Researcher: The target is a DUF2283 domain-containing protein from Corynebacterium: MNFEYDPEADAAYLTLTQSGVLPEQQISAITTEGMEGEIEIDVDENGKVIGIEFVNASLILPSDFLKKSNRIS

The starting nanobody, numbered sequentially rather than by an antibody scheme, is: EVQLVESGGGLVQPGRSLTLSCAASGFNSDFRSVGWYRQAPGKQRELVAAIARSDTNYADSVKGRFTISRDNAKNSIYLQMNSLRPEDTALYYCAIGRYGRTISTNEESYLYWGQGTQVTVSS

Folding the sequences together gives this model.
């Protein structure tokens, strides 16, 4: 399981399977009142969740968590 | 099997136009960001244009001249290049990003790359 944060794009991605597996479907625009970003859930052809995208990650994830995560530059 | 095949490169005179195509297979490109990168000799590879859903982003050096578009029915991504200049001479690659909603300029966020198509702009 690999979690990476991209501070330039302010996006994070949790990979739940082998790197580079691409989705067949996506559950998108997951958000609620007070949440200043959204989540996208990547789903494969077998209905399995393979990754999770966090949009505006610094605004929806705890700052302590992001500070400790792997960053890409 | 995920594949990206670029086409449409060639030798053109300054001021002319070219359309590059990226044919994607083995996945649905609608759910991924797609970028066009270019690399001139002796320079680092740079993002030229990217698309995620209906959002687009362009390098300052090509804004107003280049347009990225997607044809979901053909699973293909295009780069329309107008008013070409000698400094646009480069090997052009399409690449599929990690994100579906986010456009990133970071090369590390691009997972699959095509072989590239050469664009040469000269008199």
């Amino acid at each position: 399981m690999n979690f990476e944060y991209d501070p330039e794009a302010d996006a994070a991605y949790l990979t739940l399977t082998q790197s580079g597996v691409l989705p067949e479907q996506q559950i998108s625009a997951i958000t609620t009142e007070g949440m200043e970003g959204e989540i996208e859930i990547d789903v494969d052809e077998n209905g399995k969740v393979i990754g999770i995208e966090f949009v505006n990650a610094s605004l929806i994830l705890p700052s302590d968590f992001l500070k400790k995560s792997n960053r890409i530059s | 099997e995920v594949q990206l095949v670029e086409s449409g490169g060639g030798l053109v005179q300054p001021g002319r136009s070219l359309t590059l195509s990226c044919a994607a297979s083995g996945f649905n490109s609608d759910f991924r960001s797609v970028g066009w990168y270019r690399q001139a000799p002796g320079k680092q590879r740079e993002l030229v244009a990217a698309i995620a859903r209906s959002d687009t982003n362009y390098a300052d050096s090509v804004k107003g001249r280049f347009t990225i578009s997607r044809d979901n029915a053909k699973n293909s991504i295009y780069l329309q290049m107008n008013s070409l200049r000698p400094e646009d001479t480069a090997l052009y690659y399409c690449a599929i990003g990690r994100y579906g909603r986010t456009i990133s300029t970071n090369e590390e966020s691009y997972l699959y790359w095509g072989q590239g198509t050469q664009v040469t702009v000269s008199s």

Where do they meet?

Modeller: On an acidic face of strands and loops. The binder's CDR3 runs past target Ala11, Tyr13 and Glu53, CDR2 reaches Glu40, and CDR1 covers Leu22 to Gln26. All structures and outcomes here come from comparing computed predictions, not from measurements.

Researcher: What about Y99G/S104N/S109N in CDR3?

Modeller: Tyr99 rests against target Ala11, Tyr13 and Glu53, Ser104 hydrogen-bonds to Asp6, and Ser109 grazes Ile72. The design is predicted to diminish binding sharply, with no reliable pose. Losing the ring may leave a hollow, though no mutation is isolated.

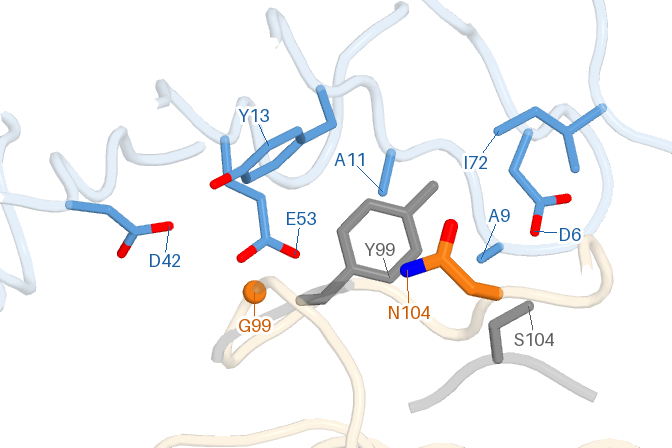
Y99G and S104N, old side chains gray and new ones orange, near target Asp6, Ala11 and Tyr13 in blue. Dashes in these pictures mark polar contacts in a single prediction; the text goes by what most predictions agree on, which may be fewer bonds.

Researcher: And N28G/D30G/N106T?

Modeller: In CDR1, Asn28 and Asp30 make no lasting contact, while CDR3's Asn106 brushes target Asp6, Ile72 and Ser73. This is predicted to boost binding and becomes the working design. Thr106 hydrogen-bonds to Asp6 and lies against Ile72 and Ser73, and Gly30 forms backbone hydrogen bonds with target Pro23 and Glu24. Removing an acid near Glu24 may also help.

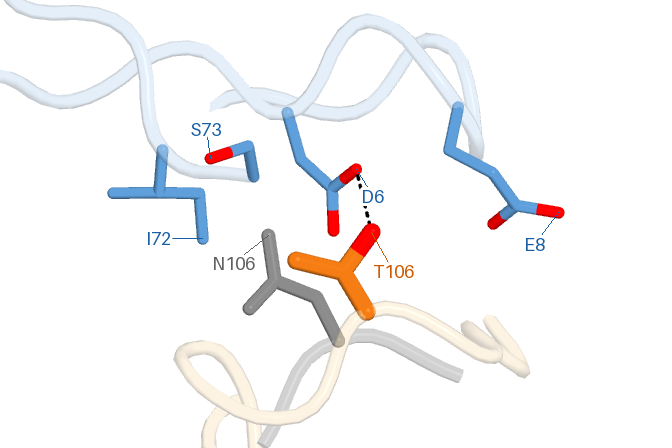
N106T beside target Asp6, Ile72 and Ser73.

Researcher: What does F31R/R53N/I103V do?

Modeller: Phe31's backbone bonds to target Gln26, CDR2's Arg53 bonds to Gln26 and pairs with Glu40, and Ile103 skims Ala9. Together the mutations are predicted to diminish binding greatly. No dependable pose emerges, so blaming the lost salt bridge is only a guess.

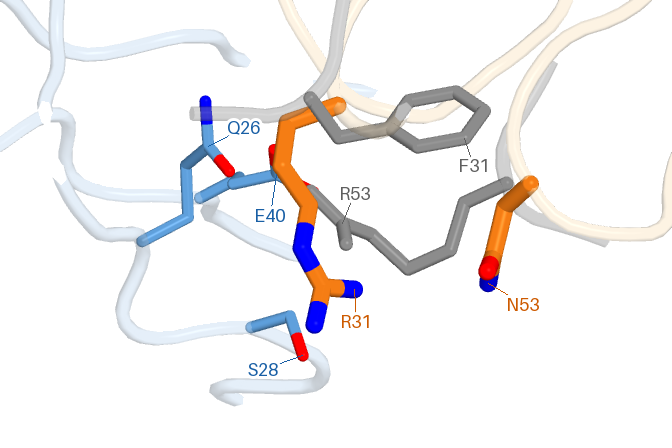
F31R and R53N laid onto the earlier pose, with target Gln26, Ser28 and Glu40.

Researcher: How about F31N/Y99H?

Modeller: Phe31 has that backbone bond, and Tyr99 now bonds to target Asp6 while covering Ala11, Tyr13 and Glu53. The pair is predicted to diminish binding sharply. Yet Asn31 keeps the backbone bond, and His99 covers the same patch, bonding to Glu53 instead. Smaller, more polar side chains may bury the surface less well, at either position.

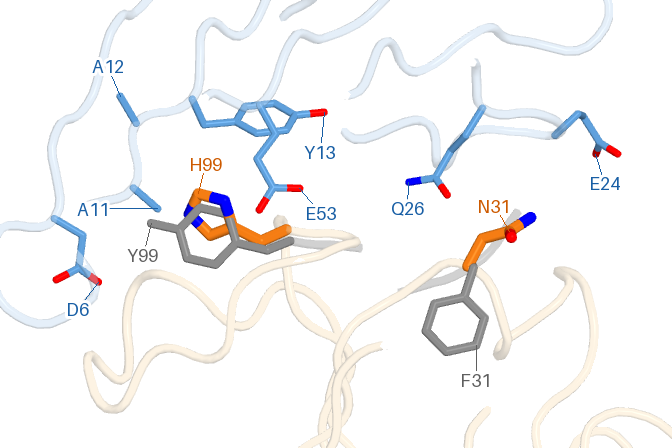
Y99H and F31N with target Ala11, Tyr13, Gln26 and Glu53.

Researcher: And the reversal T106N alone?

Modeller: Thr106 links target Asp6 with Ile72 and Ser73. Reverting is predicted to diminish binding. Asn106 holds only Ser73, and Tyr99 also loses its bond to Asp6. Threonine probably fits because it offers both a hydroxyl for the acid and a methyl for packing.

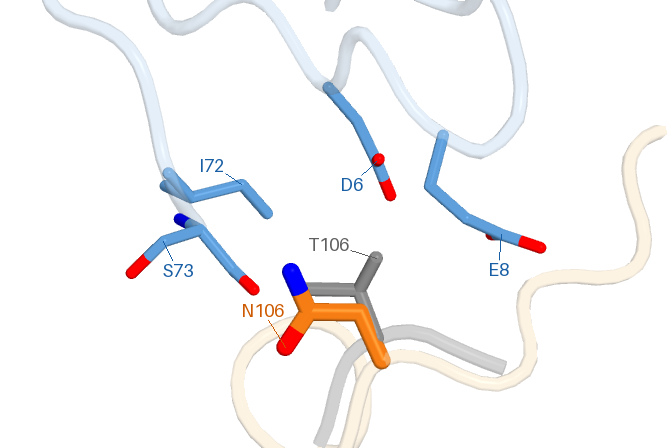
T106N near target Asp6, Ile72 and Ser73.

Researcher: What happens with F27Y/S29R/T102W?

Modeller: Phe27 leans on target Leu22, and Ser29 bonds to Glu24. Thr102 sits against Ala11 and bonds to Glu53 through both backbone and side chain. The set is predicted to diminish binding severely, leaving the pose uncertain. Tryptophan may be too large there, though the other mutations could contribute.

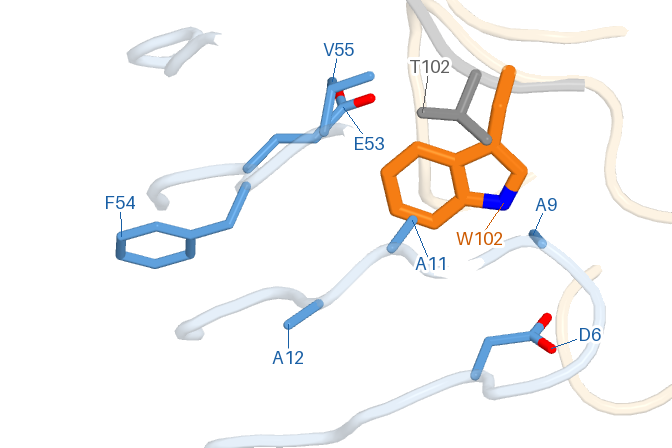
T102W among target Ala11, Glu53 and Val55.

Researcher: And T102L by itself?

Modeller: It replaces the hydroxyl that Thr102 offers target Glu53, and is predicted to diminish binding greatly. Leu102 keeps the backbone bond and touches Ala11 and Val55, but the side-chain bond goes, as does Thr106's bond to Asp6. Extra nonpolar contact apparently cannot replace a small, well-placed donor.

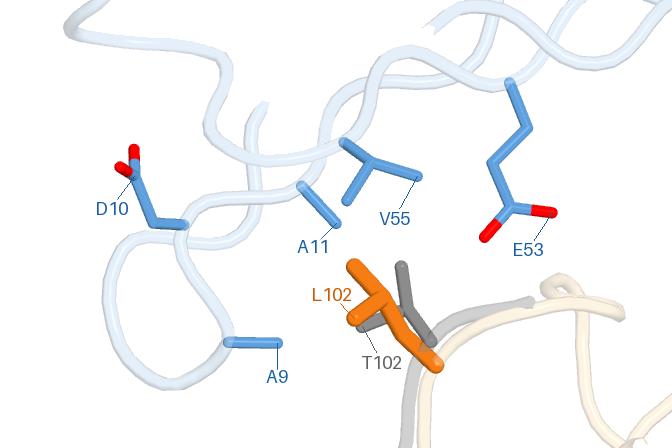
T102L with target Ala11, Glu53 and Val55.

Researcher: What about S29K in CDR1?

Modeller: Ser29 bonds to target Glu24's backbone and side chain. Predicted binding is essentially unchanged, so serine stays. Lys29 lies along Glu24 and bonds through its backbone, forming no salt bridge, which may be why the charge adds little.

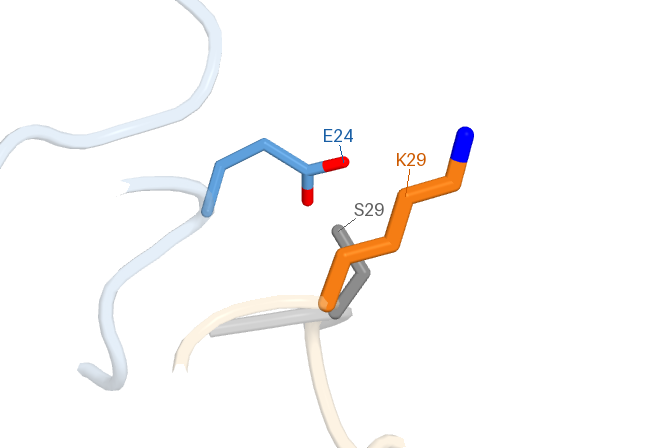
S29K beside target Glu24.

Researcher: And L111W in CDR3?

Modeller: Leu111 has no consistent target contact. Tryptophan is predicted to boost binding and joins the working design. It reaches target Tyr13, Ser19, Gly20 and Leu22, so its broad ring probably buries surface that leucine leaves open.

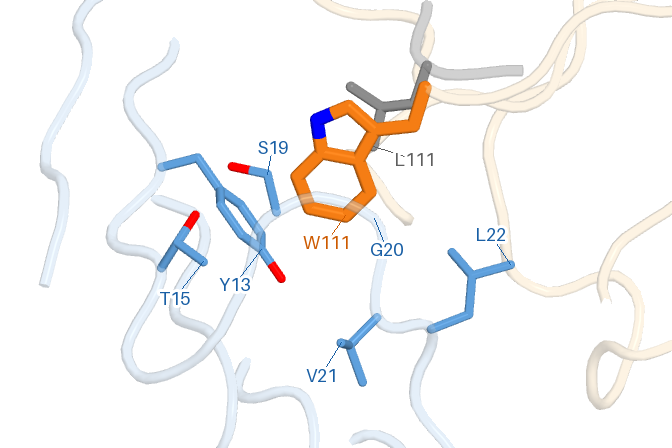
L111W with target Tyr13, Ser19, Gly20 and Leu22.

Researcher: How does G100N/T106H fare?

Modeller: Gly100's backbone bonds to target Glu53, and Thr106 engages Asp6, Ile72 and Ser73. This design is predicted to diminish binding sharply. Asn100 adds bonds to target Ser28 and Glu40, while His106 bonds to Glu8 instead of Asp6, and Tyr99 loses touch with Asp6. Despite the new bonds, either larger residue may strain the loop.

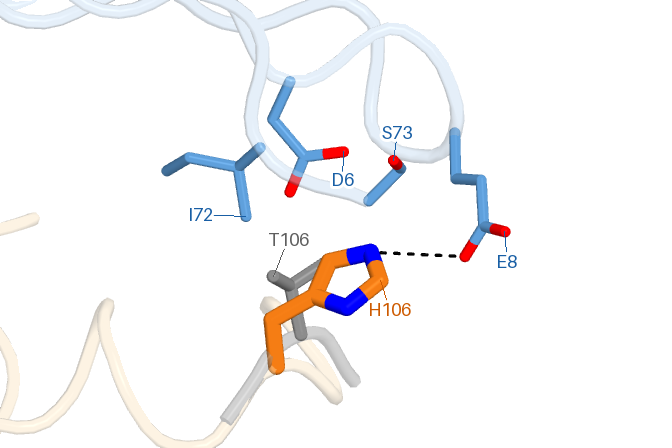
T106H near target Asp6, Glu8, Ile72 and Ser73.

Researcher: What about S104H?

Modeller: Ser104 hydrogen-bonds to target Asp6 and Glu8. Histidine is predicted to diminish binding drastically, with no trustworthy pose. A ring probably cannot fit where the small hydroxyl meets these acids.

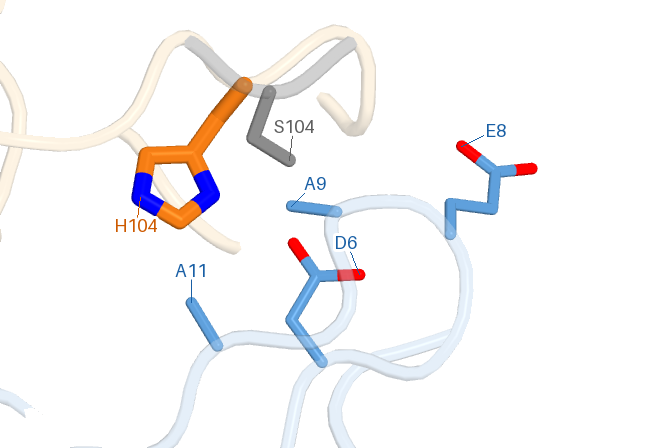
S104H beside target Asp6 and Glu8.

Researcher: And Y99F/T105H?

Modeller: Tyr99 bonds to target Asp6 and covers Ala11, Tyr13 and Glu53, while Thr105 touches Glu8 and bonds to it through backbone and side chain. The pair is predicted to boost binding, and both enter the working design. Phe99 gives up the hydrogen bond but adds contact with Ala12, His105 keeps threonine's contacts, and Ser109 now bonds to Asp6. This design alone cannot divide the credit.

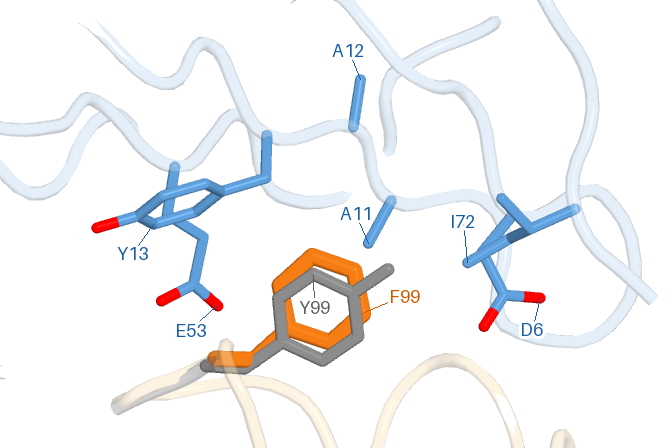
Y99F among target Asp6, Ala11, Ala12 and Tyr13.

Researcher: What does R98G/S109A do?

Modeller: Arg98 forms a salt bridge with target Glu4 and rests on Tyr13, and Ser109 bonds to Asp6. Trimming both is predicted to diminish binding. The replacements hardly reach the target, and Trp111 loses contact with Ser19, Gly20 and Leu22. The cost may combine lost polar contacts with a shifted tryptophan.

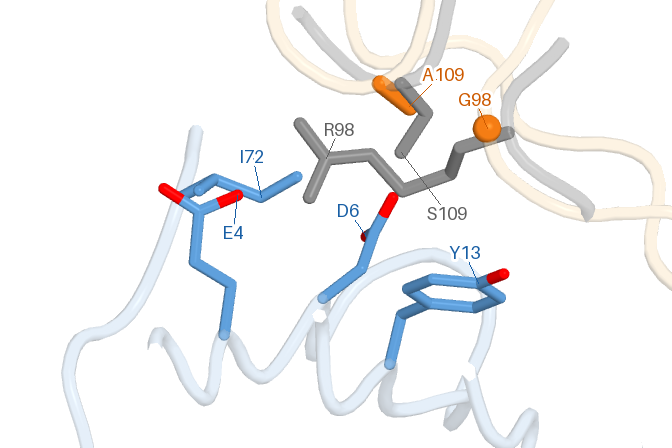
R98G and S109A with target Glu4, Asp6 and Tyr13.

Researcher: And S109M?

Modeller: Ser109's partner is again target Asp6. Methionine is predicted to diminish binding. It presses against Asp6 and Ile72 without a hydrogen bond, while His105 loses its bonds to Glu8, suggesting that the bulk displaces this stretch of CDR3.

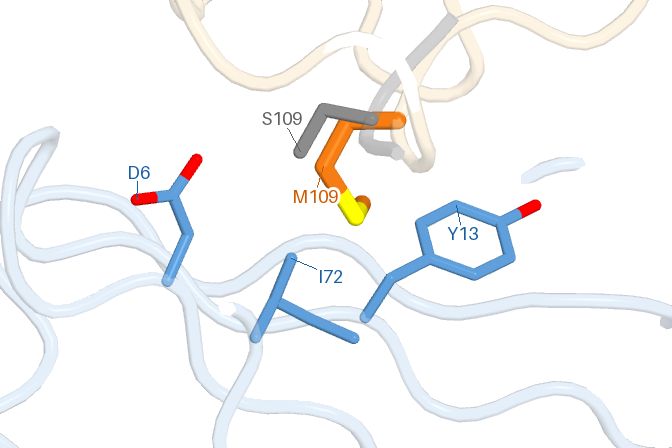
S109M near target Asp6, Tyr13 and Ile72.

Researcher: What about the reversal F99Y?

Modeller: Phe99 touches target Asp6, Ala11, Ala12, Tyr13 and Glu53. Tyrosine is predicted to leave binding about the same, so phenylalanine stays. Tyr99 regains its bond to Asp6 as Ser109 loses its own. The hydroxyl therefore seems optional, which points to His105 for the earlier gain, although its contacts don't explain why.

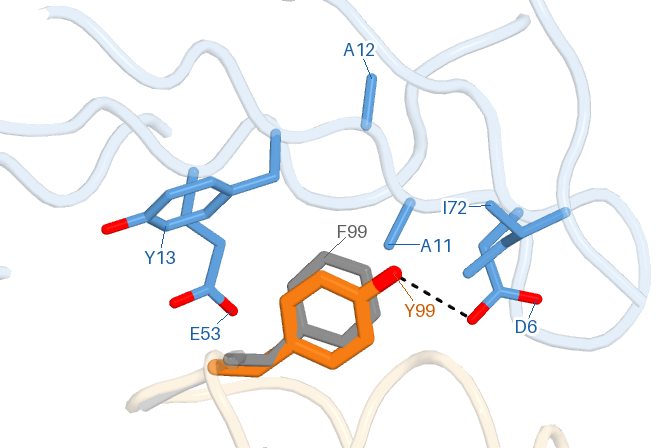
F99Y among target Asp6, Ala11, Tyr13 and Glu53.

Researcher: And F31N/G100H?

Modeller: Phe31 now rests on target Gln26, and Gly100's backbone bonds to Glu53. The design is predicted to diminish binding greatly, with no clear pose. Crowding at 100 and losing the ring at 31 are both plausible causes, but neither position is ever changed alone.

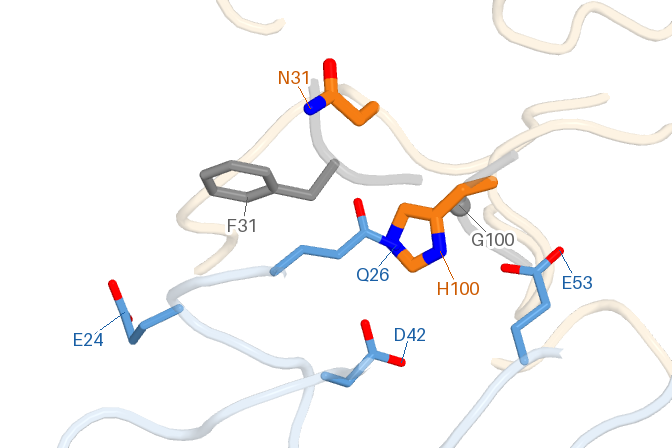
G100H and F31N with target Glu24, Gln26, Asp42 and Glu53.

Researcher: Which design comes out best overall?

Modeller: The one carrying N28G/D30G/Y99F/T105H/N106T/L111W. These mutations are predicted to boost binding greatly over the start, with a confidently modelled interface. Its sequence is: EVQLVESGGGLVQPGRSLTLSCAASGFGSGFRSVGWYRQAPGKQRELVAAIARSDTNYADSVKGRFTISRDNAKNSIYLQMNSLRPEDTALYYCAIGRFGRTISHTEESYWYWGQGTQVTVSS

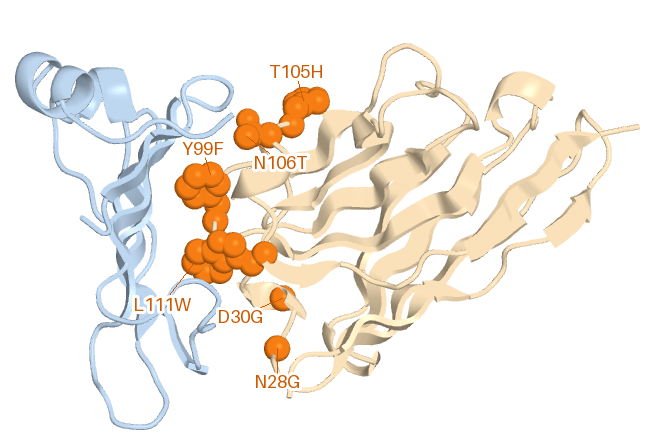
The final complex, target pale blue and binder pale orange, with side chains that differ from the start as orange spheres.

Researcher: So what does this target want from a binder?

Modeller: The predictions favor an interface carried by CDR3, with phenylalanine or tyrosine at 99 over target Ala11 and Tyr13, and tryptophan at 111 reaching from Tyr13 to Leu22. Small hydroxyl side chains suit the target's acids: Thr102 for Glu53, and Ser104, Thr106 and Ser109 for Asp6. Histidine at 105 appears to suit Glu8.

Around that core, binder arginines 32, 53, 98 and 101 pair with target Asp42, Glu40, Glu4 and Glu38 respectively. Keeping Phe31 and the glycines at 28, 30 and 100 is also favored, though only on the evidence of combined mutations. The predictions argue against enlarging the small hydroxyl residues and, less directly, against shrinking the ring at 99 or removing the arginines at 53 and 98.